# Reading a nanobody interface on a cyclophilin-like protein

The target is a cyclophilin-like domain-containing protein from an unclassified Anaerocolumna, possibly just one domain of it.

Target sequence: MTFKEALEDDLEVFFNLDEFAEIHIIDGVEMPIIMDEDALEELKVTQDVDYDGIYKSVLLFYAKTSDIGSKPAINALMEIDDNMYKVIGASSNGDVLKIIVGWYED

Starting nanobody: QVQLVESGGGLVQAGGSLRLSCAASGSTFSDYNIGWYRQAPGKQRDFLAVISRRGITAYADSVKGRFTISRDNAKNTAYLQMNSLKVEDTAVYYCAATEPLSSDPAYWGQGTQVTVSS

Residues are numbered sequentially along each chain, without an antibody numbering scheme. Every structure and binding outcome here is computed rather than measured.

The starting binder leans mainly on its CDR2 loop. Its S52 hydrogen-bonds to target E79, R54 forms a salt bridge with the same glutamate, and I56 rests against target E79, D82 and N83. Binder V50 meets target L77, A58 meets M84 and W103, and framework residue F47 also touches W103. In CDR3, L101 lies against target I68.

Each variant is compared with the template, meaning the best design so far. All mutations are in the binder.

## R to A at position 54

R54 in CDR2 pairs with target E79. Does alanine weaken or strengthen binding?

Result: It weakens predicted binding, and the template stays. No reliable pose emerges, probably because a methyl group cannot replace arginine's reach and positive charge.

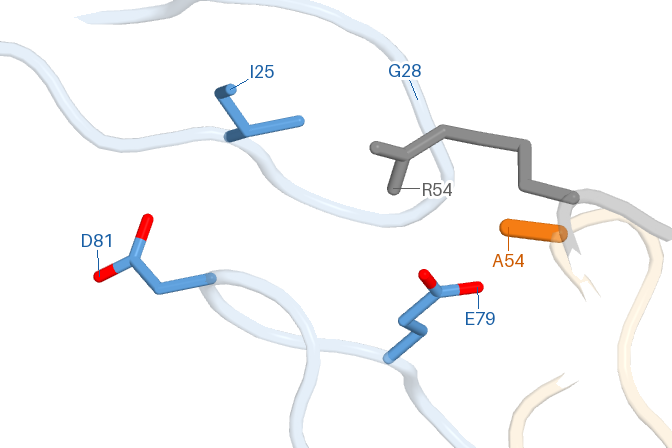
R to A at position 54 near target I25, G28, E79 and D81, with the old side chain gray, the new one orange and target residues blue. The close-ups each come from a single predicted structure, whose polar contacts are dashed; only those that persist from model to model count as bonds in the text.

## D to P at position 104

Binder D104, in CDR3, has no lasting contact with the target. Does proline damage binding?

Result: It doesn't; predicted binding is about the same, and the template stays. Proline makes no lasting contact either, so this side chain seems to contribute little.

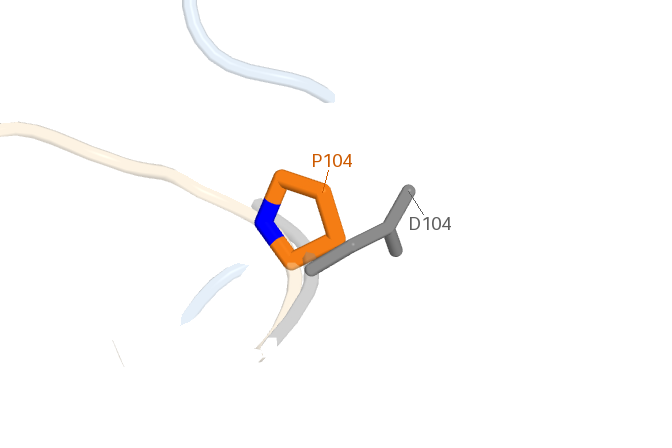
D to P at position 104, with the old binder overlaid on the new pose and no target residue close enough to draw.

## P to I at position 100

P100 in CDR3 also lacks a steady target contact. Is isoleucine positive, negative or null for affinity?

Result: Positive, by prediction, and this variant becomes the template. I100 rests against target D27. Binder R53 gains a hydrogen bond to the D27 backbone, and L101 gains a backbone-to-backbone bond with target A73. Removing proline's constraint may let the loop settle closer.

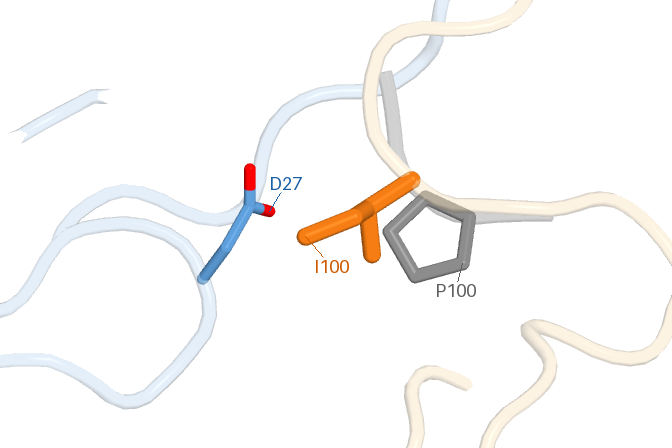
P to I at position 100 beside target D27.

## P to F at position 105

Binder P105, further along CDR3, makes no consistent target contact. Can phenylalanine be regarded as beneficial?

Result: No, it is predicted to be strongly detrimental and is dropped. The complex has no dependable pose. This proline may shape the loop, or an aromatic ring may be too bulky here.

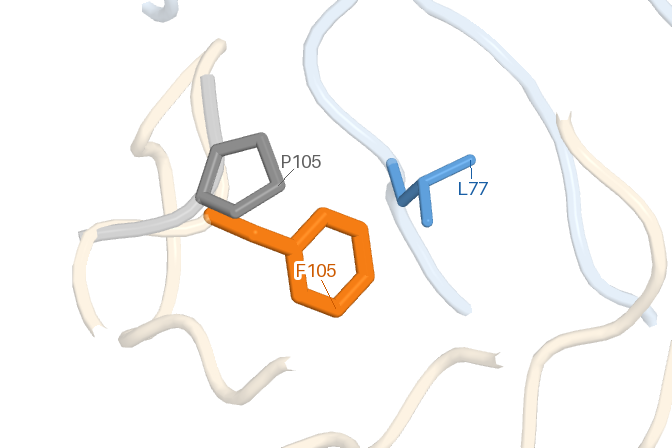
P to F at position 105 near target L77.

## S to N at position 52 and S to A at position 103

Binder S52 hydrogen-bonds to target E79, while S103 in CDR3 touches target N75. Does this pair weaken or strengthen binding?

Result: It weakens modelled binding and is not kept. N52 retains the E79 bond and touches target M84, and A103 still meets N75. However, R53 and R54 lose their hydrogen bonds to the backbones of target D27 and D81, and I100 leaves D27. The binder may have shifted, though neither mutation can be blamed separately.

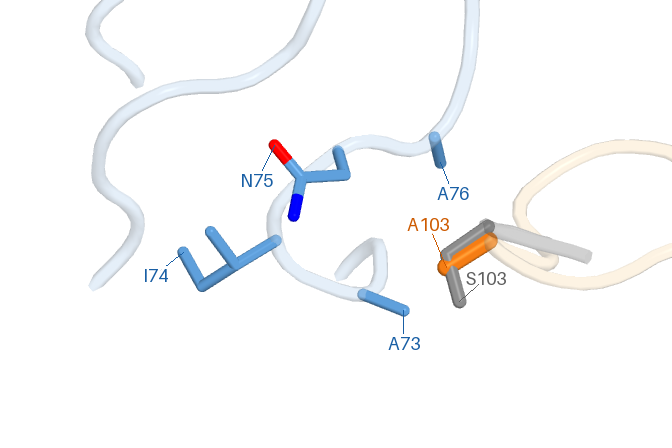
S to A at position 103 beside target A73, I74, N75 and A76.

## S to N at position 103

Now binder S103, which lies against target N75, changes alone. Does asparagine damage binding?

Result: It does; predicted binding suffers badly, and serine stays. No convincing pose is found. Asparagine is also polar, but its larger amide may not fit where serine's hydroxyl does.

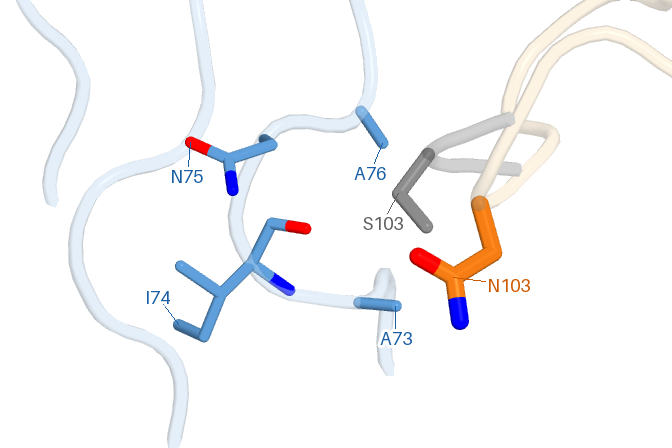
S to N at position 103 beside target A73, I74, N75 and A76.

## R to L at position 54

In the current template, R54 touches target G28, forms its salt bridge with E79 and hydrogen-bonds to the D81 backbone. Is leucine positive, negative or null for affinity?

Result: Strongly negative in the prediction, so it is discarded. The pose becomes uncertain. Leucine offers bulk but no charge or side-chain hydrogen bond, which this acidic patch appears to need.

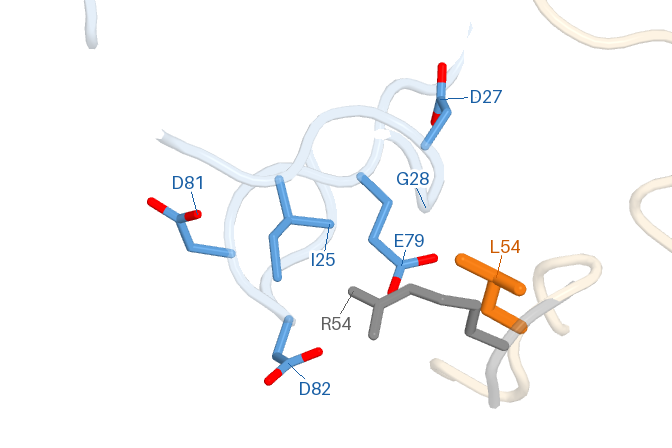
R to L at position 54 among target I25, D27, G28, E79, D81 and D82.

## I to Q at position 56

I56 in CDR2 rests on target E79, D82 and N83. Can glutamine be regarded as beneficial?

Result: No, it is computed to be very detrimental, and the template stands. No trustworthy pose results. Although the surroundings are polar, glutamine may be too long and flexible for the space.

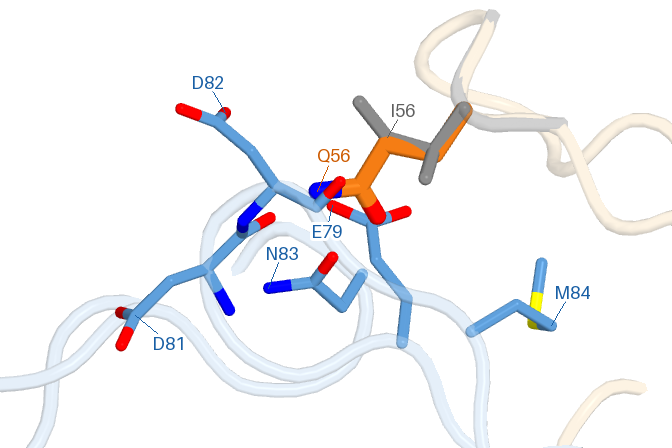
I to Q at position 56 near target E79, D81, D82, N83 and M84, with the variant overlaid on the earlier pose.

## Y to R at position 59 and S to L at position 103

Binder Y59 in CDR2 has no steady target contact, and S103 touches target N75. Do these mutations weaken or strengthen binding?

Result: They greatly weaken predicted binding, and both are dropped. There is no reliable pose. Crowding by leucine would fit the asparagine result at position 103, but R59 could also contribute.

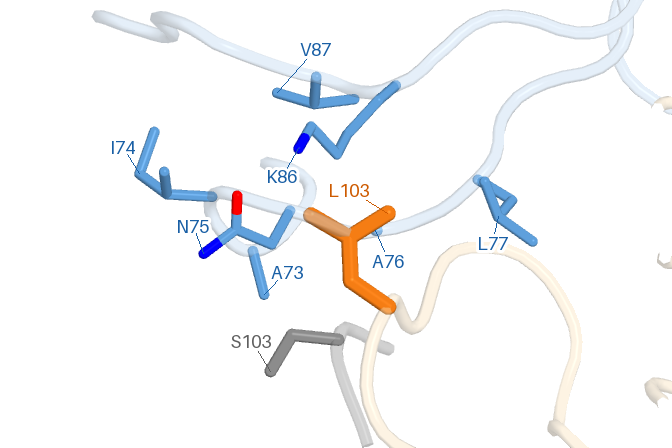
S to L at position 103 near target A73, I74, N75, A76, L77, K86 and V87, with the variant overlaid on the earlier pose.

## S to P at position 52 and S to A at position 102

Binder S52 bonds to target E79, while S102 in CDR3 only grazes target A73, A76 and L77. Does this pair damage binding?

Result: It does; modelled binding suffers severely, and the template stays. The binder finds no clear placement. Proline removes the hydroxyl that bonds to E79 and may distort CDR2, although its effect cannot be separated from alanine's.

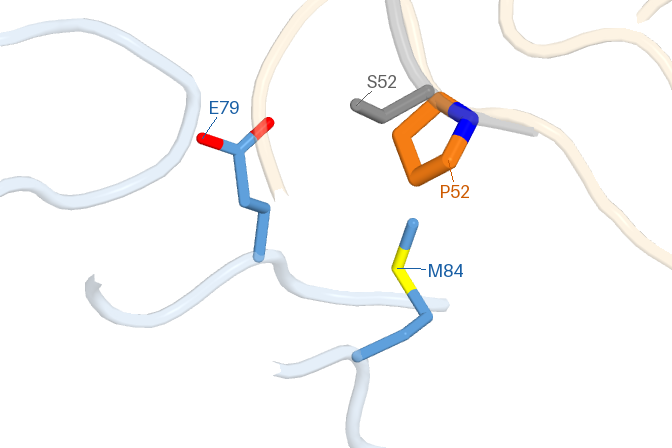
S to P at position 52 near target E79 and M84, with the variant overlaid on the earlier pose.

## R to H at position 54

Binder R54 engages target G28, E79 and D81. Is histidine positive, negative or null for affinity?

Result: Strongly negative, as predicted, so arginine remains. No dependable pose appears. Histidine is shorter and mostly uncharged at neutral pH. Together with alanine and leucine, it suggests that this site needs a long, positive side chain.

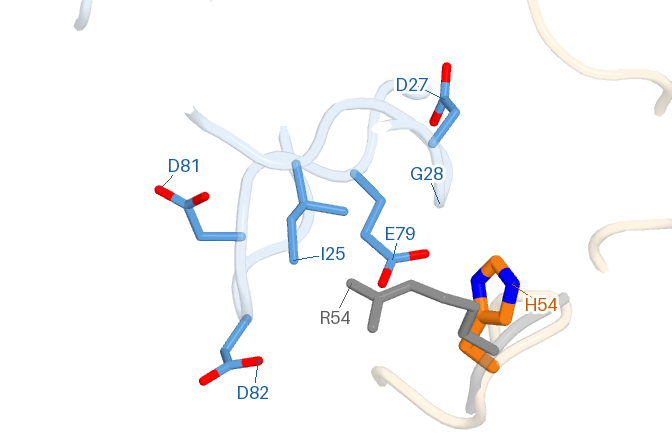
R to H at position 54 among target I25, D27, G28, E79, D81 and D82.

## I to T at position 56

Binder I56 presses a hydrocarbon side chain against target E79, D82 and N83. Can threonine be regarded as beneficial?

Result: Yes, it is predicted to be beneficial and joins the template. T56 keeps those contacts, hydrogen-bonds to E79 and touches target M84, which binder S52 now meets too. Unlike glutamine, threonine preserves isoleucine's branching near the backbone, which probably holds its hydroxyl close to E79.

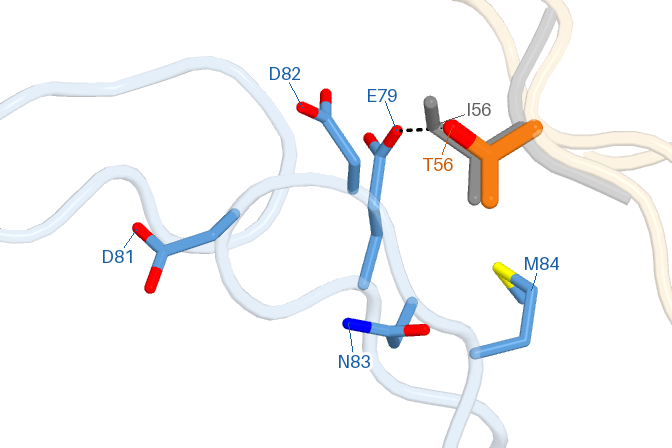
I to T at position 56 beside target E79, D81, D82, N83 and M84.

## S to T at position 103

Binder S103 still sits against target N75. Does threonine, just a methyl group larger, weaken or strengthen binding?

Result: It sharply weakens computed binding and is not kept. T103 touches target A73 and A76 as well as N75, but binder L101 loses its contact with target P72 and its backbone bond with A73. The methyl may pry the loop away, so extra local contact need not mean a better interface.

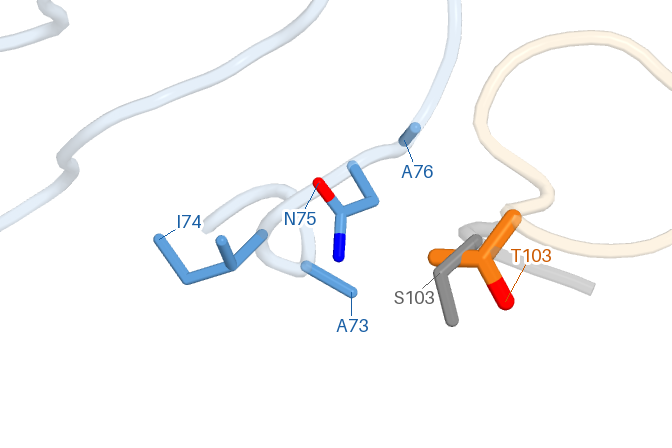
S to T at position 103 beside target A73, I74, N75 and A76.

## Y to F at position 59 and S to K at position 102

Binder Y59 now brushes target W103 and E105, and S102 grazes target A73, A76 and L77. Does this pair damage binding?

Result: It doesn't; predicted binding improves, and both mutations enter the template. F59 brushes only W103, and K102 grazes the same residues as serine. These contacts do not explain the gain. Lysine's charge might suit this acidic target, but neither mutation is tested alone.

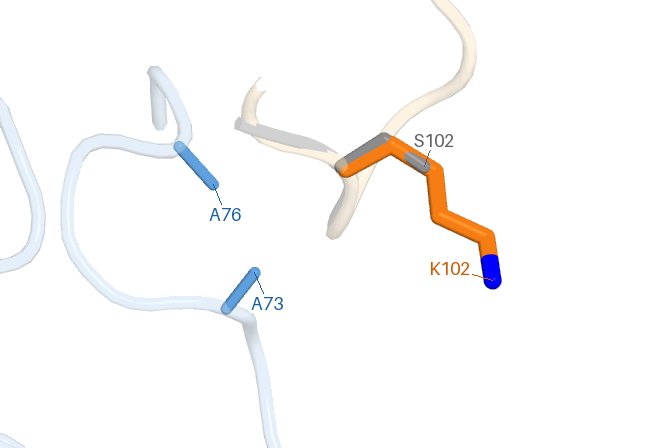
S to K at position 102 near target A73 and A76.

## F to D at position 59

Binder F59 makes only glancing contact with target W103. Is aspartate positive, negative or null for affinity?

Result: Most likely null, with predicted binding little changed, so F59 stays. D59 brushes W103 too, suggesting that an aromatic ring is not essential here.

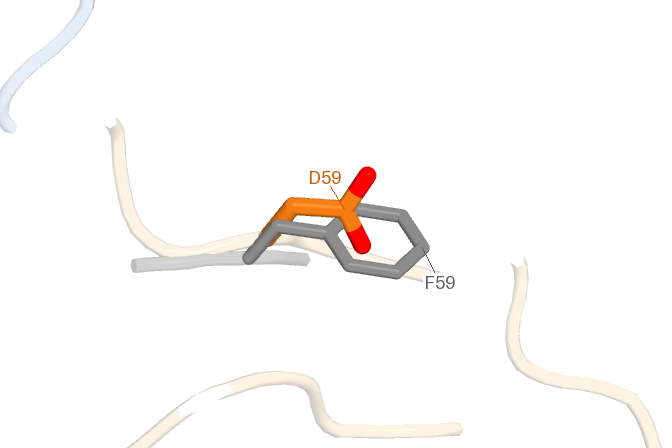
F to D at position 59, with no target residue close enough to draw.

## P to W at position 105

Binder P105 still has no lasting target contact. Can tryptophan be regarded as beneficial?

Result: No, it is modelled as highly detrimental, and proline stays. W105 reaches target L77, but binder R54 loses its bond to the target D81 backbone, and binder D61 comes close to the like-charged target E105. As with phenylalanine, added bulk or lost rigidity may disturb the fit.

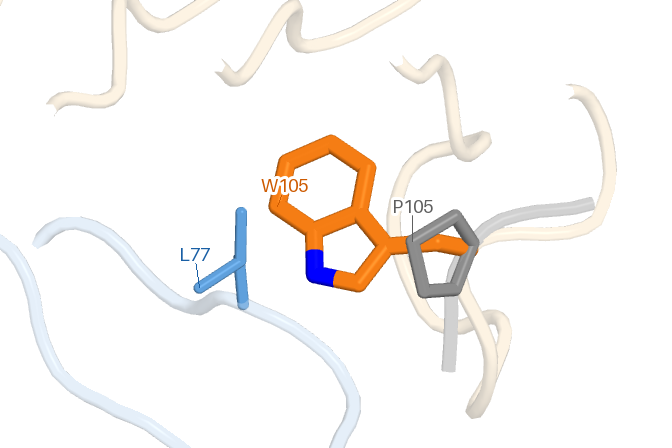
P to W at position 105 near target L77, with the old binder overlaid on the new pose.

## T to R at position 56

Binder T56 hydrogen-bonds to target E79 and nestles against N83 and M84. Does arginine weaken or strengthen binding?

Result: It greatly weakens predicted binding, and threonine remains. No credible pose is found. Positive charge might seem apt near E79, but arginine, like glutamine, is probably too long for this spot.

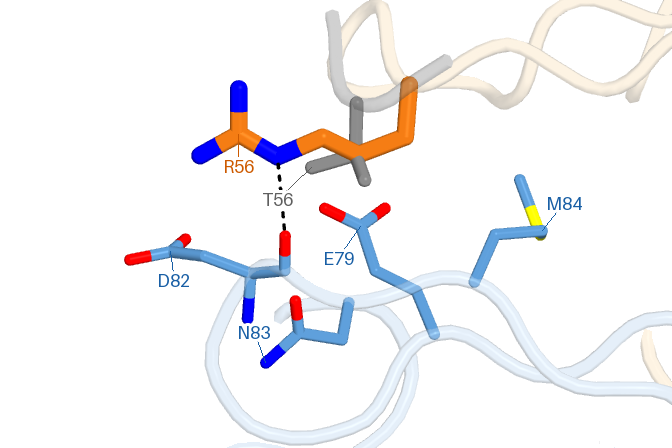
T to R at position 56 beside target E79, D82, N83 and M84.

## R to N at position 53 and A to G at position 58

In CDR2, R53 bonds to the backbone of target D27, and A58 rests on target M84 and W103. Does this pair damage binding?

Result: It does; computed binding suffers heavily, and neither is kept. N53 has no steady contact, and G58 only skims M84 and W103. Binder R54 loses its bond to target D81, and L101 leaves target I68 and P72. Shortening both side chains apparently loosens the interface, though their shares are unknown.

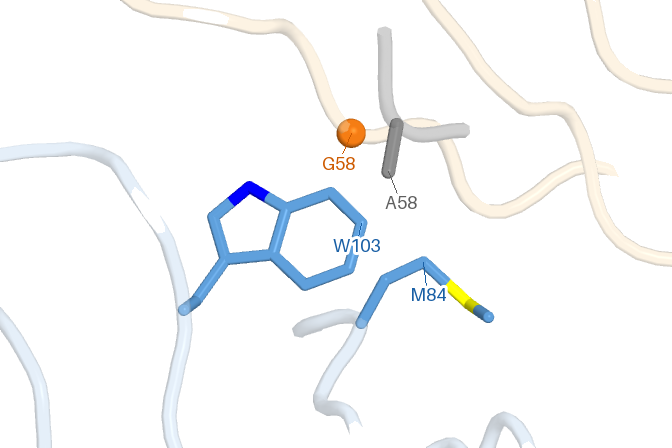
A to G at position 58 beside target M84 and W103.

## The final design

The best design carries P to I at position 100, I to T at position 56, Y to F at position 59 and S to K at position 102. It is predicted to bind far better than the start, with moderate confidence in the modelled interface.

Final nanobody: QVQLVESGGGLVQAGGSLRLSCAASGSTFSDYNIGWYRQAPGKQRDFLAVISRRGTTAFADSVKGRFTISRDNAKNTAYLQMNSLKVEDTAVYYCAATEILKSDPAYWGQGTQVTVSS

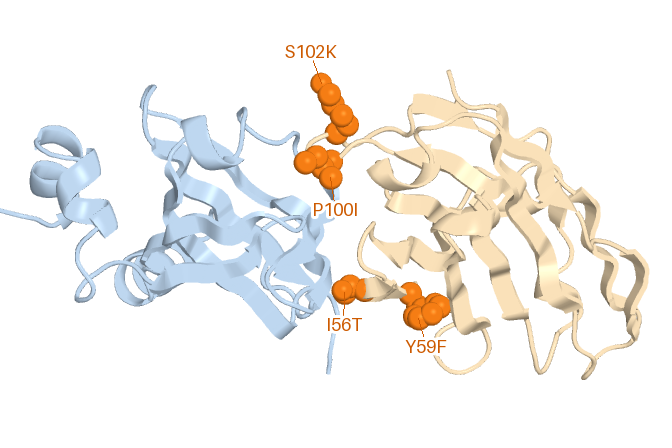
The whole final complex, with the target pale blue, the binder pale orange and side chains that differ from the start as orange spheres.

## What this target wants

The predictions favor a binder centered on target E79. Binder S52 and T56 supply compact hydrogen-bonding side chains, while R54 forms salt bridges with target E79 and D82 and bonds to the D81 backbone. Binder R53 reaches the target D27 backbone. Small nonpolar residues complete this side, with V50 on target L77 and A58 on M84 and W103.

In CDR3, the predictions favor isoleucine at 100 against target D27, alongside L101 on target I68 and P72 with its backbone bonded to A73. They also favor serine at 103 and proline at 105. F59 and K102 are supported only as a pair, and binder positions 59 and 104 each tolerate a very different residue.

They argue against short or uncharged replacements for R54, long side chains at 56, anything larger than serine at 103 and aromatic rings at 105. A new contact is worth little if it displaces the hydrogen bonds that hold the loops against the target.